Interviewer: The target is the transcriptional regulatory protein RcsA from Klebsiella aerogenes: MSTMIMDLCSYTRLGLTGYLTSRGIKKQEIVEVNSAADLQKHCTSCCPAVVFLNEDCFVHDDESNGIIRQIITQNPATLFVIFMSLANIHFDRYLRVRKNLLISSKSITPKDLDVILVNYLKYKNTSVGQLTLPTLSLSKTESNMLQMWMAGHGTSQISTQMNIKAKTVSSHKGNIKKKIQTHNKQVIYHIVRLTENITSGIQVNMR

The starting minibinder is: MKIEDFDKAIAFLERLIKKGPTKEAFEEFIKAVDDNMDIVLKSPPKIRQQFLFAYEFSKFAVQ

Here is the predicted structure of the unmutated complex.
Amino acid sequence: MSTMIMDLCSYTRLGLTGYLTSRGIKKQEIVEVNSAADLQKHCTSCCPAVVFLNEDCFVHDDESNGIIRQIITQNPATLFVIFMSLANIHFDRYLRVRKNLLISSKSITPKDLDVILVNYLKYKNTSVGQLTLPTLSLSKTESNMLQMWMAGHGTSQISTQMNIKAKTVSSHKGNIKKKIQTHNKQVIYHIVRLTENITSGIQVNMR
Amino acid sequence: MKIEDFDKAIAFLERLIKKGPTKEAFEEFIKAVDDNMDIVLKSPPKIRQQFLFAYEFSKFAVQ
Repeated sequence: MSTMIMDLCSYTRLGLTGYLTSRGIKKQEIVEVNSAADLQKHCTSCCPAVVFLNEDCFVHDDESNGIIRQIITQNPATLFVIFMSLANIHFDRYLRVRKNLLISSKSITPKDLDVILVNYLKYKNTSVGQLTLPTLSLSKTESNMLQMWMAGHGTSQISTQMNIKAKTVSSHKGNIKKKIQTHNKQVIYHIVRLTENITSGIQVNMR
Repeated sequence: MKIEDFDKAIAFLERLIKKGPTKEAFEEFIKAVDDNMDIVLKSPPKIRQQFLFAYEFSKFAVQ
């Protein structure tokens, strides 16, 4: 069973390789790939357990975004860990946006990453469904408000258009900030955009 | 080893990264970052984040 890394940064590859080998993954089980097309080919042929991706390898190109979306959808037993390209912004958390998809800051500590990965890497039969981190989901109201908020609408515009009080809009913003683990609108925007590019967006529940 | 010139310090750290992944290479890289932390912290944010990622994960790997 192989582990894949798609990251052009030699520093990131070194750090991930160190982490993986410290958890008993052999160096020869780690495959580095350089493009979305190469990743798709390898995922089809060898069904990797984990794929680490840097957003910079695909975010600039609509074709590459489309290929990554297909890979994630077509490989539900593979855990995808995507590192975000955030500059000048403090964010050191990770989110589970699908059963088989984590998005993470590159400022995450190895200890925090290990909390979610140690058992998955240790046991051959561990499935993505056994990860304990809940999948991020929004209520329909939270999703509708988030779309207007990310489009640049202010509290009063959102209040008027959704026919809800401004205090209720602020409460929904607070709930979204709590779920995404940040108060920074730029981070929230980045996560929304990335998730829309590689999936159908943040999951919406009936509630 | 402390290196005063920014570009030379970055190039030095990059060269050390290529030696891994052995315990000795990780320990050498960790010490080099420790000796040049001021330069790492002054780096452009994306480069700084990448060096600190490698540094923290190398420290985890050797413990």

How does it sit?

Designer: Its third helix supplies most of the interface, laying Phe53 against target Leu16 and Phe83, and Phe57 against target Tyr19 and Leu113. Its first and third helices both meet target Tyr11. All structures and binding effects here are computed predictions, not laboratory measurements.

Interviewer: The first round swaps binder glycine 20 to valine, glutamine 50 to isoleucine and glutamate 56 to tryptophan. Does recognition improve?

Designer: No, predicted recognition worsens greatly, so the start stays. Val20 has no stable partner, Ile50 keeps the same neighbours, and Trp56 only grazes target Pro110. Binder Gln49 also loses its hydrogen bond to target Ser107. No single swap can be blamed.

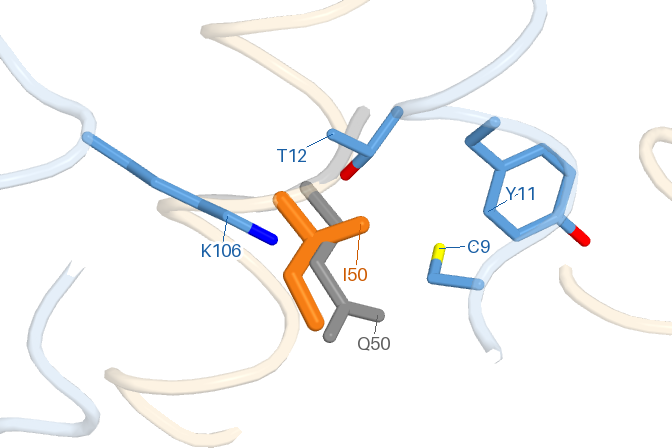
Glutamine 50 to isoleucine near target Cys9 and Tyr11, with the old side chain gray, the new orange and target residues blue. The close-ups each come from a single predicted structure, whose polar contacts are dashed; only those that persist from model to model count as bonds in the text.

Interviewer: Is phenylalanine 60 to alanine better, worse or the same for binding?

Designer: Better in the model, making this the best design so far. The ring lay against target Tyr19, Arg23, Pro110 and Asp114. Alanine keeps Pro110, and its backbone hydrogen-bonds to Arg23, perhaps because removing the ring lets the arginine approach.

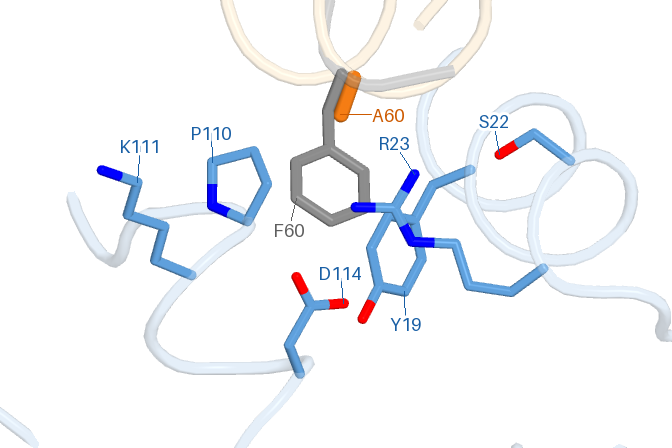
Phenylalanine 60 to alanine beside target Tyr19, Arg23 and Pro110.

Interviewer: Do isoleucine 17 to valine, phenylalanine 26 to asparagine and alanine 60 to glutamate together help or hurt?

Designer: Neither, by prediction, and they are dropped. Glu60 forms a salt bridge with target Arg23, and Asn26 hydrogen-bonds to the backbone of target Leu14. However, Val17 leaves target Tyr11, and binder Lys46 loses its salt bridge to target Asp56. Gains and losses may cancel.

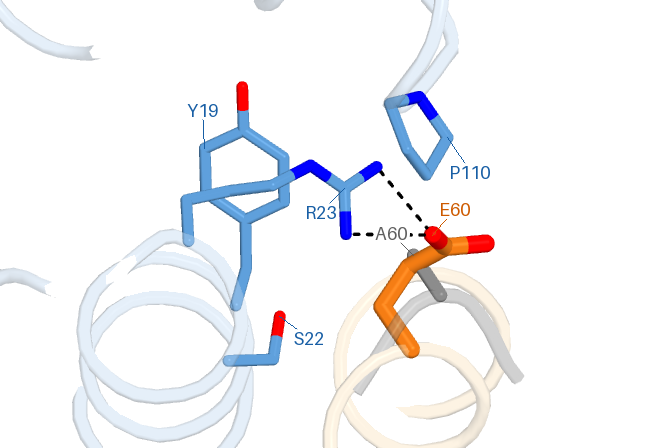
Alanine 60 to glutamate beside target Tyr19, Arg23 and Pro110.

Interviewer: Is lysine 46 to phenylalanine a favourable swap?

Designer: No, it is predicted to be highly unfavourable, so lysine stays. The ring rests on target Ser85 but cannot pair with the negative charge of target Asp56. That suggests this polar spot suits a positive side chain better than an aromatic one.

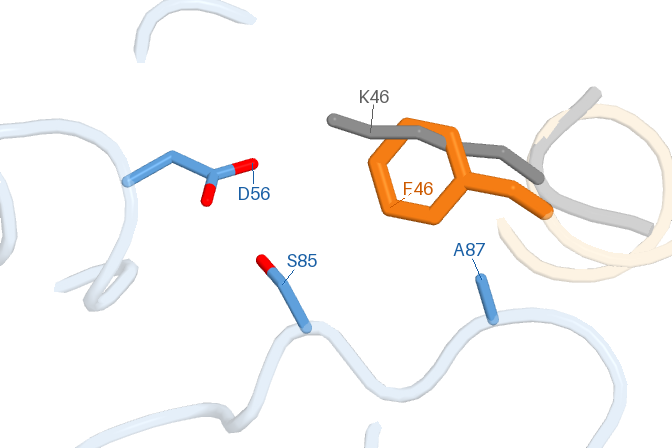
Lysine 46 to phenylalanine near target Asp56 and Ser85.

Interviewer: Would isoleucine 17 to valine, proline 45 to serine and alanine 54 to tryptophan mature affinity?

Designer: No, modelled affinity erodes sharply, and none is kept. The binder can no longer be placed reliably, so its new contacts are unknown. Ala54 sat against target Tyr11, where tryptophan may be too bulky, but this round doesn't isolate it.

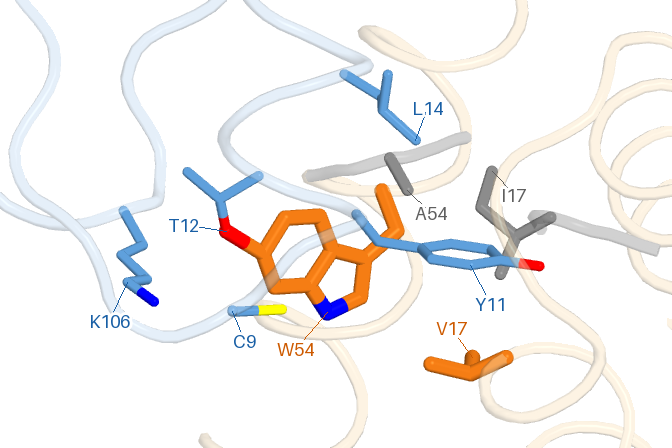
Alanine 54 to tryptophan and isoleucine 17 to valine near target Tyr11 and Leu14.

Interviewer: Tighter or looser after isoleucine 17 to alanine?

Designer: Tighter, as computed, and it carries forward. Alanine keeps target Tyr11 but gives up target Leu14. Binder Lys18 now reaches that tyrosine, while binder Glu14 loses its hydrogen bond to it. These contacts don't readily explain the gain.

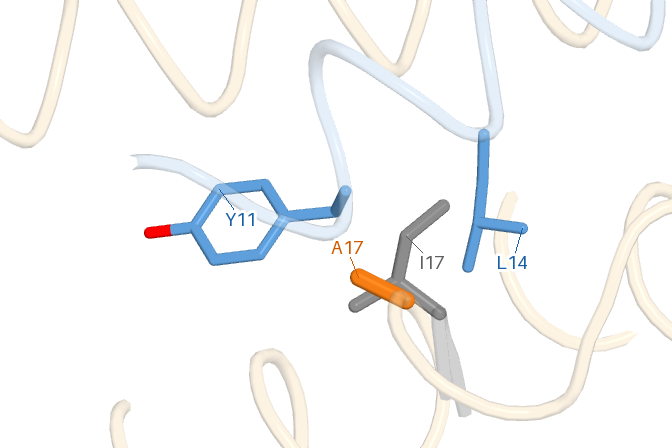
Isoleucine 17 to alanine beside target Tyr11 and Leu14.

Interviewer: Do alanine 17 to phenylalanine, proline 45 to methionine and phenylalanine 51 to isoleucine improve recognition?

Designer: Yes, predicted recognition improves slightly, and all three enter the best design so far. Phe17 extends from target Tyr11 to Leu14 and Gly15. Met45 keeps target Asn88 and trades Ala87 for Ile89 and His90, while Ile51 stays on target Tyr11. Broader nonpolar coverage may help, though the credit can't be divided.

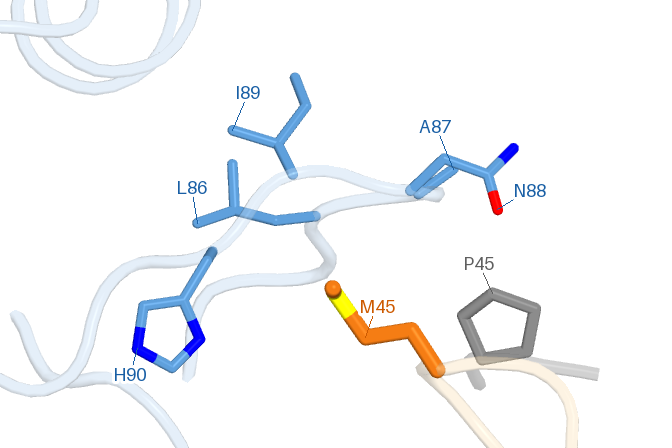
Proline 45 to methionine along target Asn88, Ile89 and His90.

Interviewer: Take phenylalanine 17 to valine, glutamine 50 to glutamate and serine 58 to alanine. Better, worse or the same?

Designer: Worse for predicted binding, so they are set aside. Val17 gains target Ser10 but loses Gly15, and Glu50 adds a salt bridge to target Lys106. Binder position 58 makes no lasting contact either way. The new charge pair evidently doesn't rescue this combination.

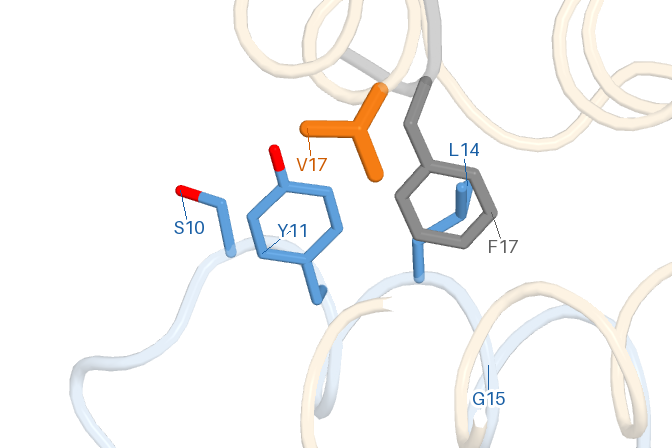
Phenylalanine 17 to valine near target Ser10, Tyr11, Leu14 and Gly15.

Interviewer: Does glutamine 50 to glutamate alone help or hurt?

Designer: Neither, in the model, so it isn't adopted here. It keeps target Cys9 and Tyr11 and pairs with Lys106, an attraction perhaps offset by the cost of shedding water. This points to Val17 or Ala58 in the previous round's loss.

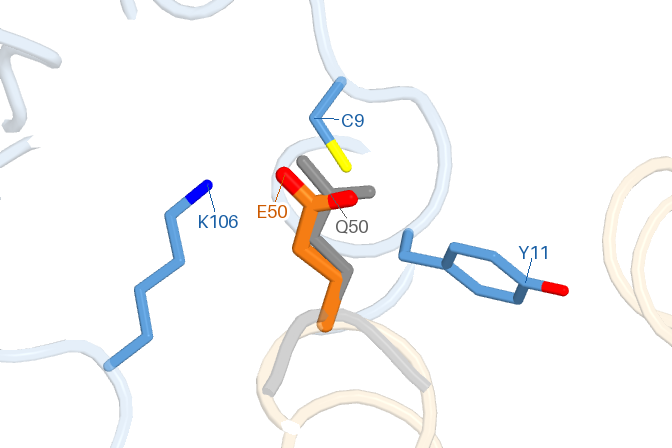
Glutamine 50 to glutamate near target Cys9, Tyr11 and Lys106.

Interviewer: Are glutamate 14 to aspartate, phenylalanine 17 to alanine and methionine 45 to proline favourable together?

Designer: They are predicted to be neutral and aren't kept. Ala17 lets go of target Leu14 and Gly15, and Pro45 of target Ile89 and His90. New contacts may compensate, including a hydrogen bond from Asp14 to target Ser10.

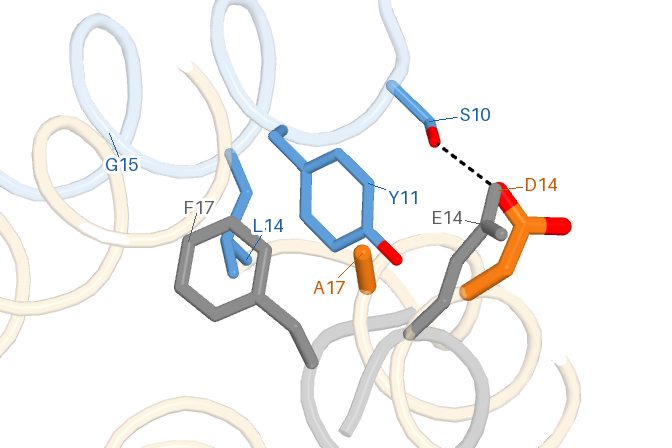
Phenylalanine 17 to alanine and glutamate 14 to aspartate near target Ser10 and Tyr11.

Interviewer: Would leucine 13 to isoleucine, phenylalanine 17 to valine and phenylalanine 26 to glutamine mature affinity?

Designer: No, expected affinity falls, and the best design so far stands. Ile13 settles against target Tyr11, but Val17 loses target Gly15, and Gln26 shifts from target Gly18 to Leu14. Glycines leave shallow patches on a helix that rings can cover, so removing both rings may be costly.

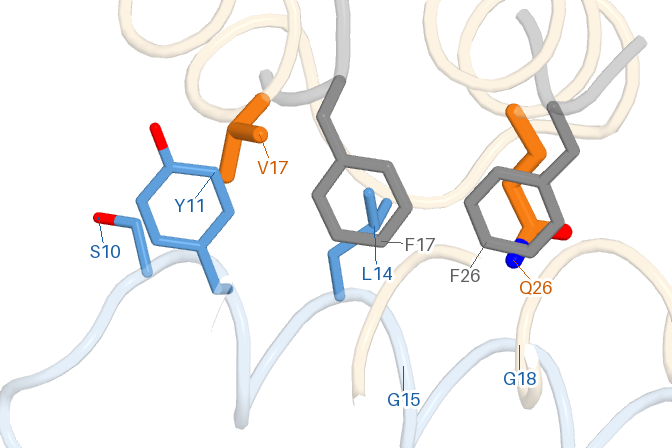
Phenylalanine 17 to valine and phenylalanine 26 to glutamine near target Leu14, Gly15 and Gly18.

Interviewer: Tighter or looser after glutamate 14 to aspartate alone?

Designer: Neither, really, by prediction, so it is left out this round. The shorter acid still touches and hydrogen-bonds to target Tyr11, which may be why length matters little.

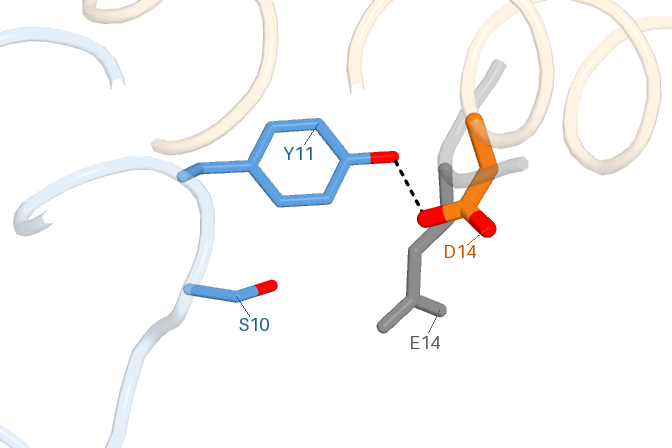
Glutamate 14 to aspartate beside target Ser10 and Tyr11.

Interviewer: Does methionine 45 to valine improve recognition?

Designer: No, computed recognition is about unchanged, and methionine stays. Valine holds target Asn88 without reaching Ile89 or His90, suggesting that those extra loop contacts contribute little.

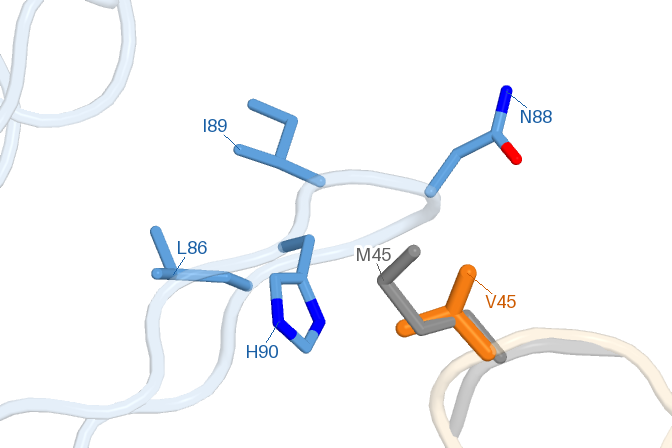
Methionine 45 to valine near target Asn88, Ile89 and His90.

Interviewer: Is binding better, worse or the same with glutamate 14 to aspartate, glutamine 50 to glutamate and alanine 54 to glycine?

Designer: Slightly better, as modelled, and all three carry forward. Asp14 keeps the backbone hydrogen bond to target Tyr11, Glu50 pairs with target Lys106, and Gly54 only brushes the tyrosine that alanine rested on. The first two were neutral separately, which implicates glycine or the combination. Losing a methyl group may let the helix sit closer.

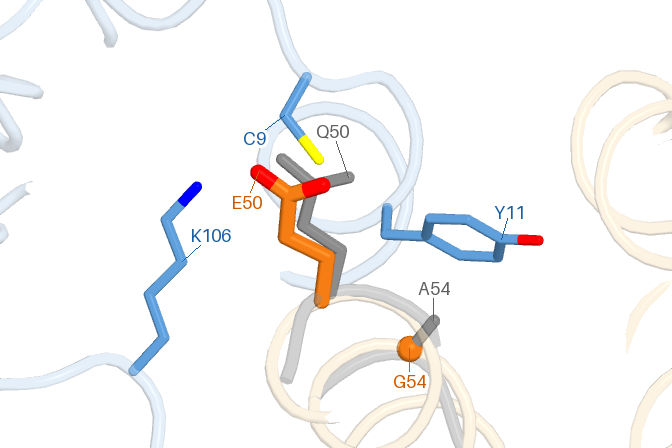
Glutamine 50 to glutamate and alanine 54 to glycine near target Cys9, Tyr11 and Lys106.

Interviewer: Does methionine 45 to proline help or hurt?

Designer: Neither is predicted, so methionine remains. Proline keeps target Asn88 and exchanges Ile89 and His90 for Ala87. Again, this loop seems to accept different nonpolar shapes.

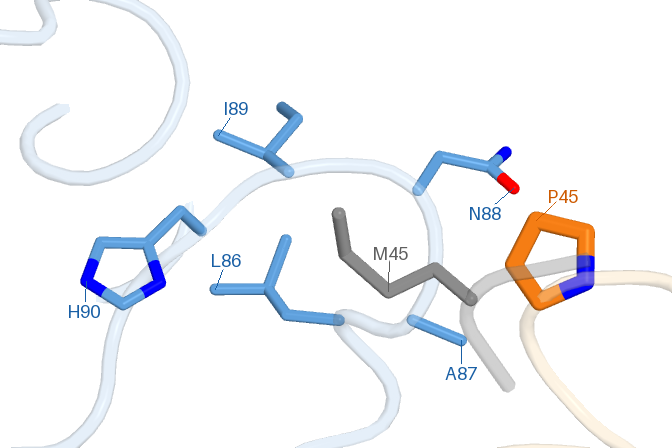
Methionine 45 to proline near target Ala87, Asn88, Ile89 and His90.

Interviewer: Are glutamine 49 to aspartate, isoleucine 51 to asparagine and phenylalanine 53 to glutamine favourable?

Designer: No, the prediction is strongly unfavourable, with no trustworthy placement, and they are discarded. Gln49 had only glancing contacts, but Ile51 lay on target Tyr11, and Phe53 touched target Tyr11, Thr12, Leu16, Phe83 and Lys106. Polar replacements probably suit this largely hydrophobic patch poorly, though none is isolated.

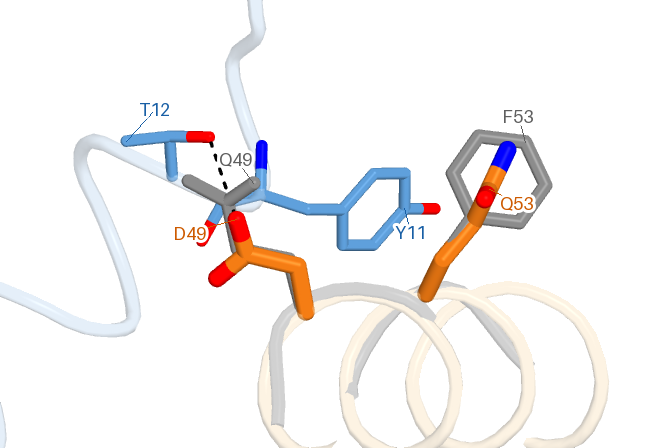
Phenylalanine 53 to glutamine and glutamine 49 to aspartate near target Tyr11 and Thr12, with the old binder laid onto the new pose.

Interviewer: Would alanine 32 to methionine mature affinity?

Designer: No, predicted affinity drops steeply, so alanine stays. Neither residue, on the binder's second helix, touches the target steadily. Yet target Tyr11 loses binder Asp14 and Phe17 and bonds to binder Asp7 instead. The added bulk may displace the first helix from within.

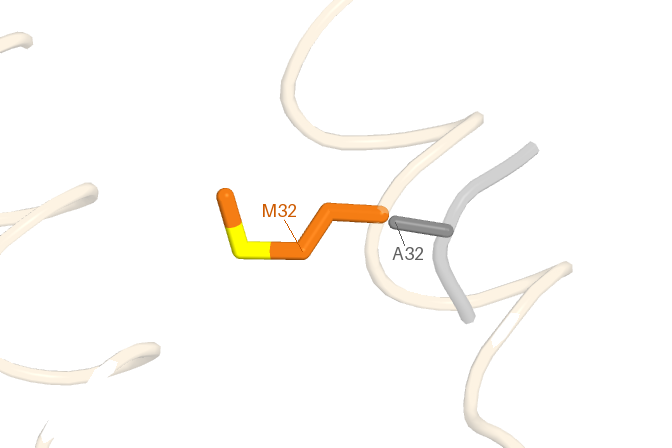
Alanine 32 to methionine, with no target residue close enough to draw.

Interviewer: Which design ranks best overall?

Designer: The one carrying Asp14, Phe17, Met45, Glu50, Ile51, Gly54 and Ala60. It is predicted to bind far better than the start, with a confidently modelled interface. Its sequence is: MKIEDFDKAIAFLDRLFKKGPTKEAFEEFIKAVDDNMDIVLKSPMKIRQEILFGYEFSKAAVQ

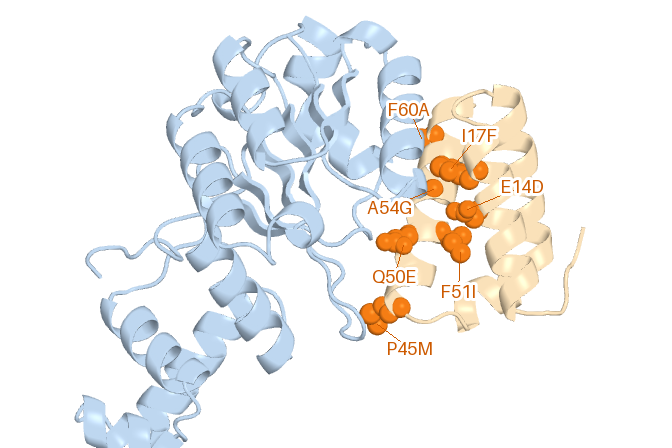
The whole final complex, with the target pale blue, the binder pale orange and side chains that differ from the start as orange spheres.

Interviewer: What does this target want from a binder?

Designer: The predictions favour a hydrophobic centre, with binder Phe53 on target Leu16 and Phe83, and binder Phe57, never varied, on target Tyr19 and Leu113. Binder Phe17, Phe29 and Ile51 surround target Tyr11, although alanine also serves at 17. They favour small side chains at binder positions 60 and 32, and probably 54, plus Lys46 facing target Asp56. Binder position 14 accepts either acid, 50 takes glutamine or glutamate, and 45 takes methionine, valine or proline.

They argue against rings at binder positions 46 and 60 and bulk at 32. Less certainly, because those swaps came in groups, they also disfavour tryptophan at 54, replacing Phe17 with valine, and polar residues at 51 and 53.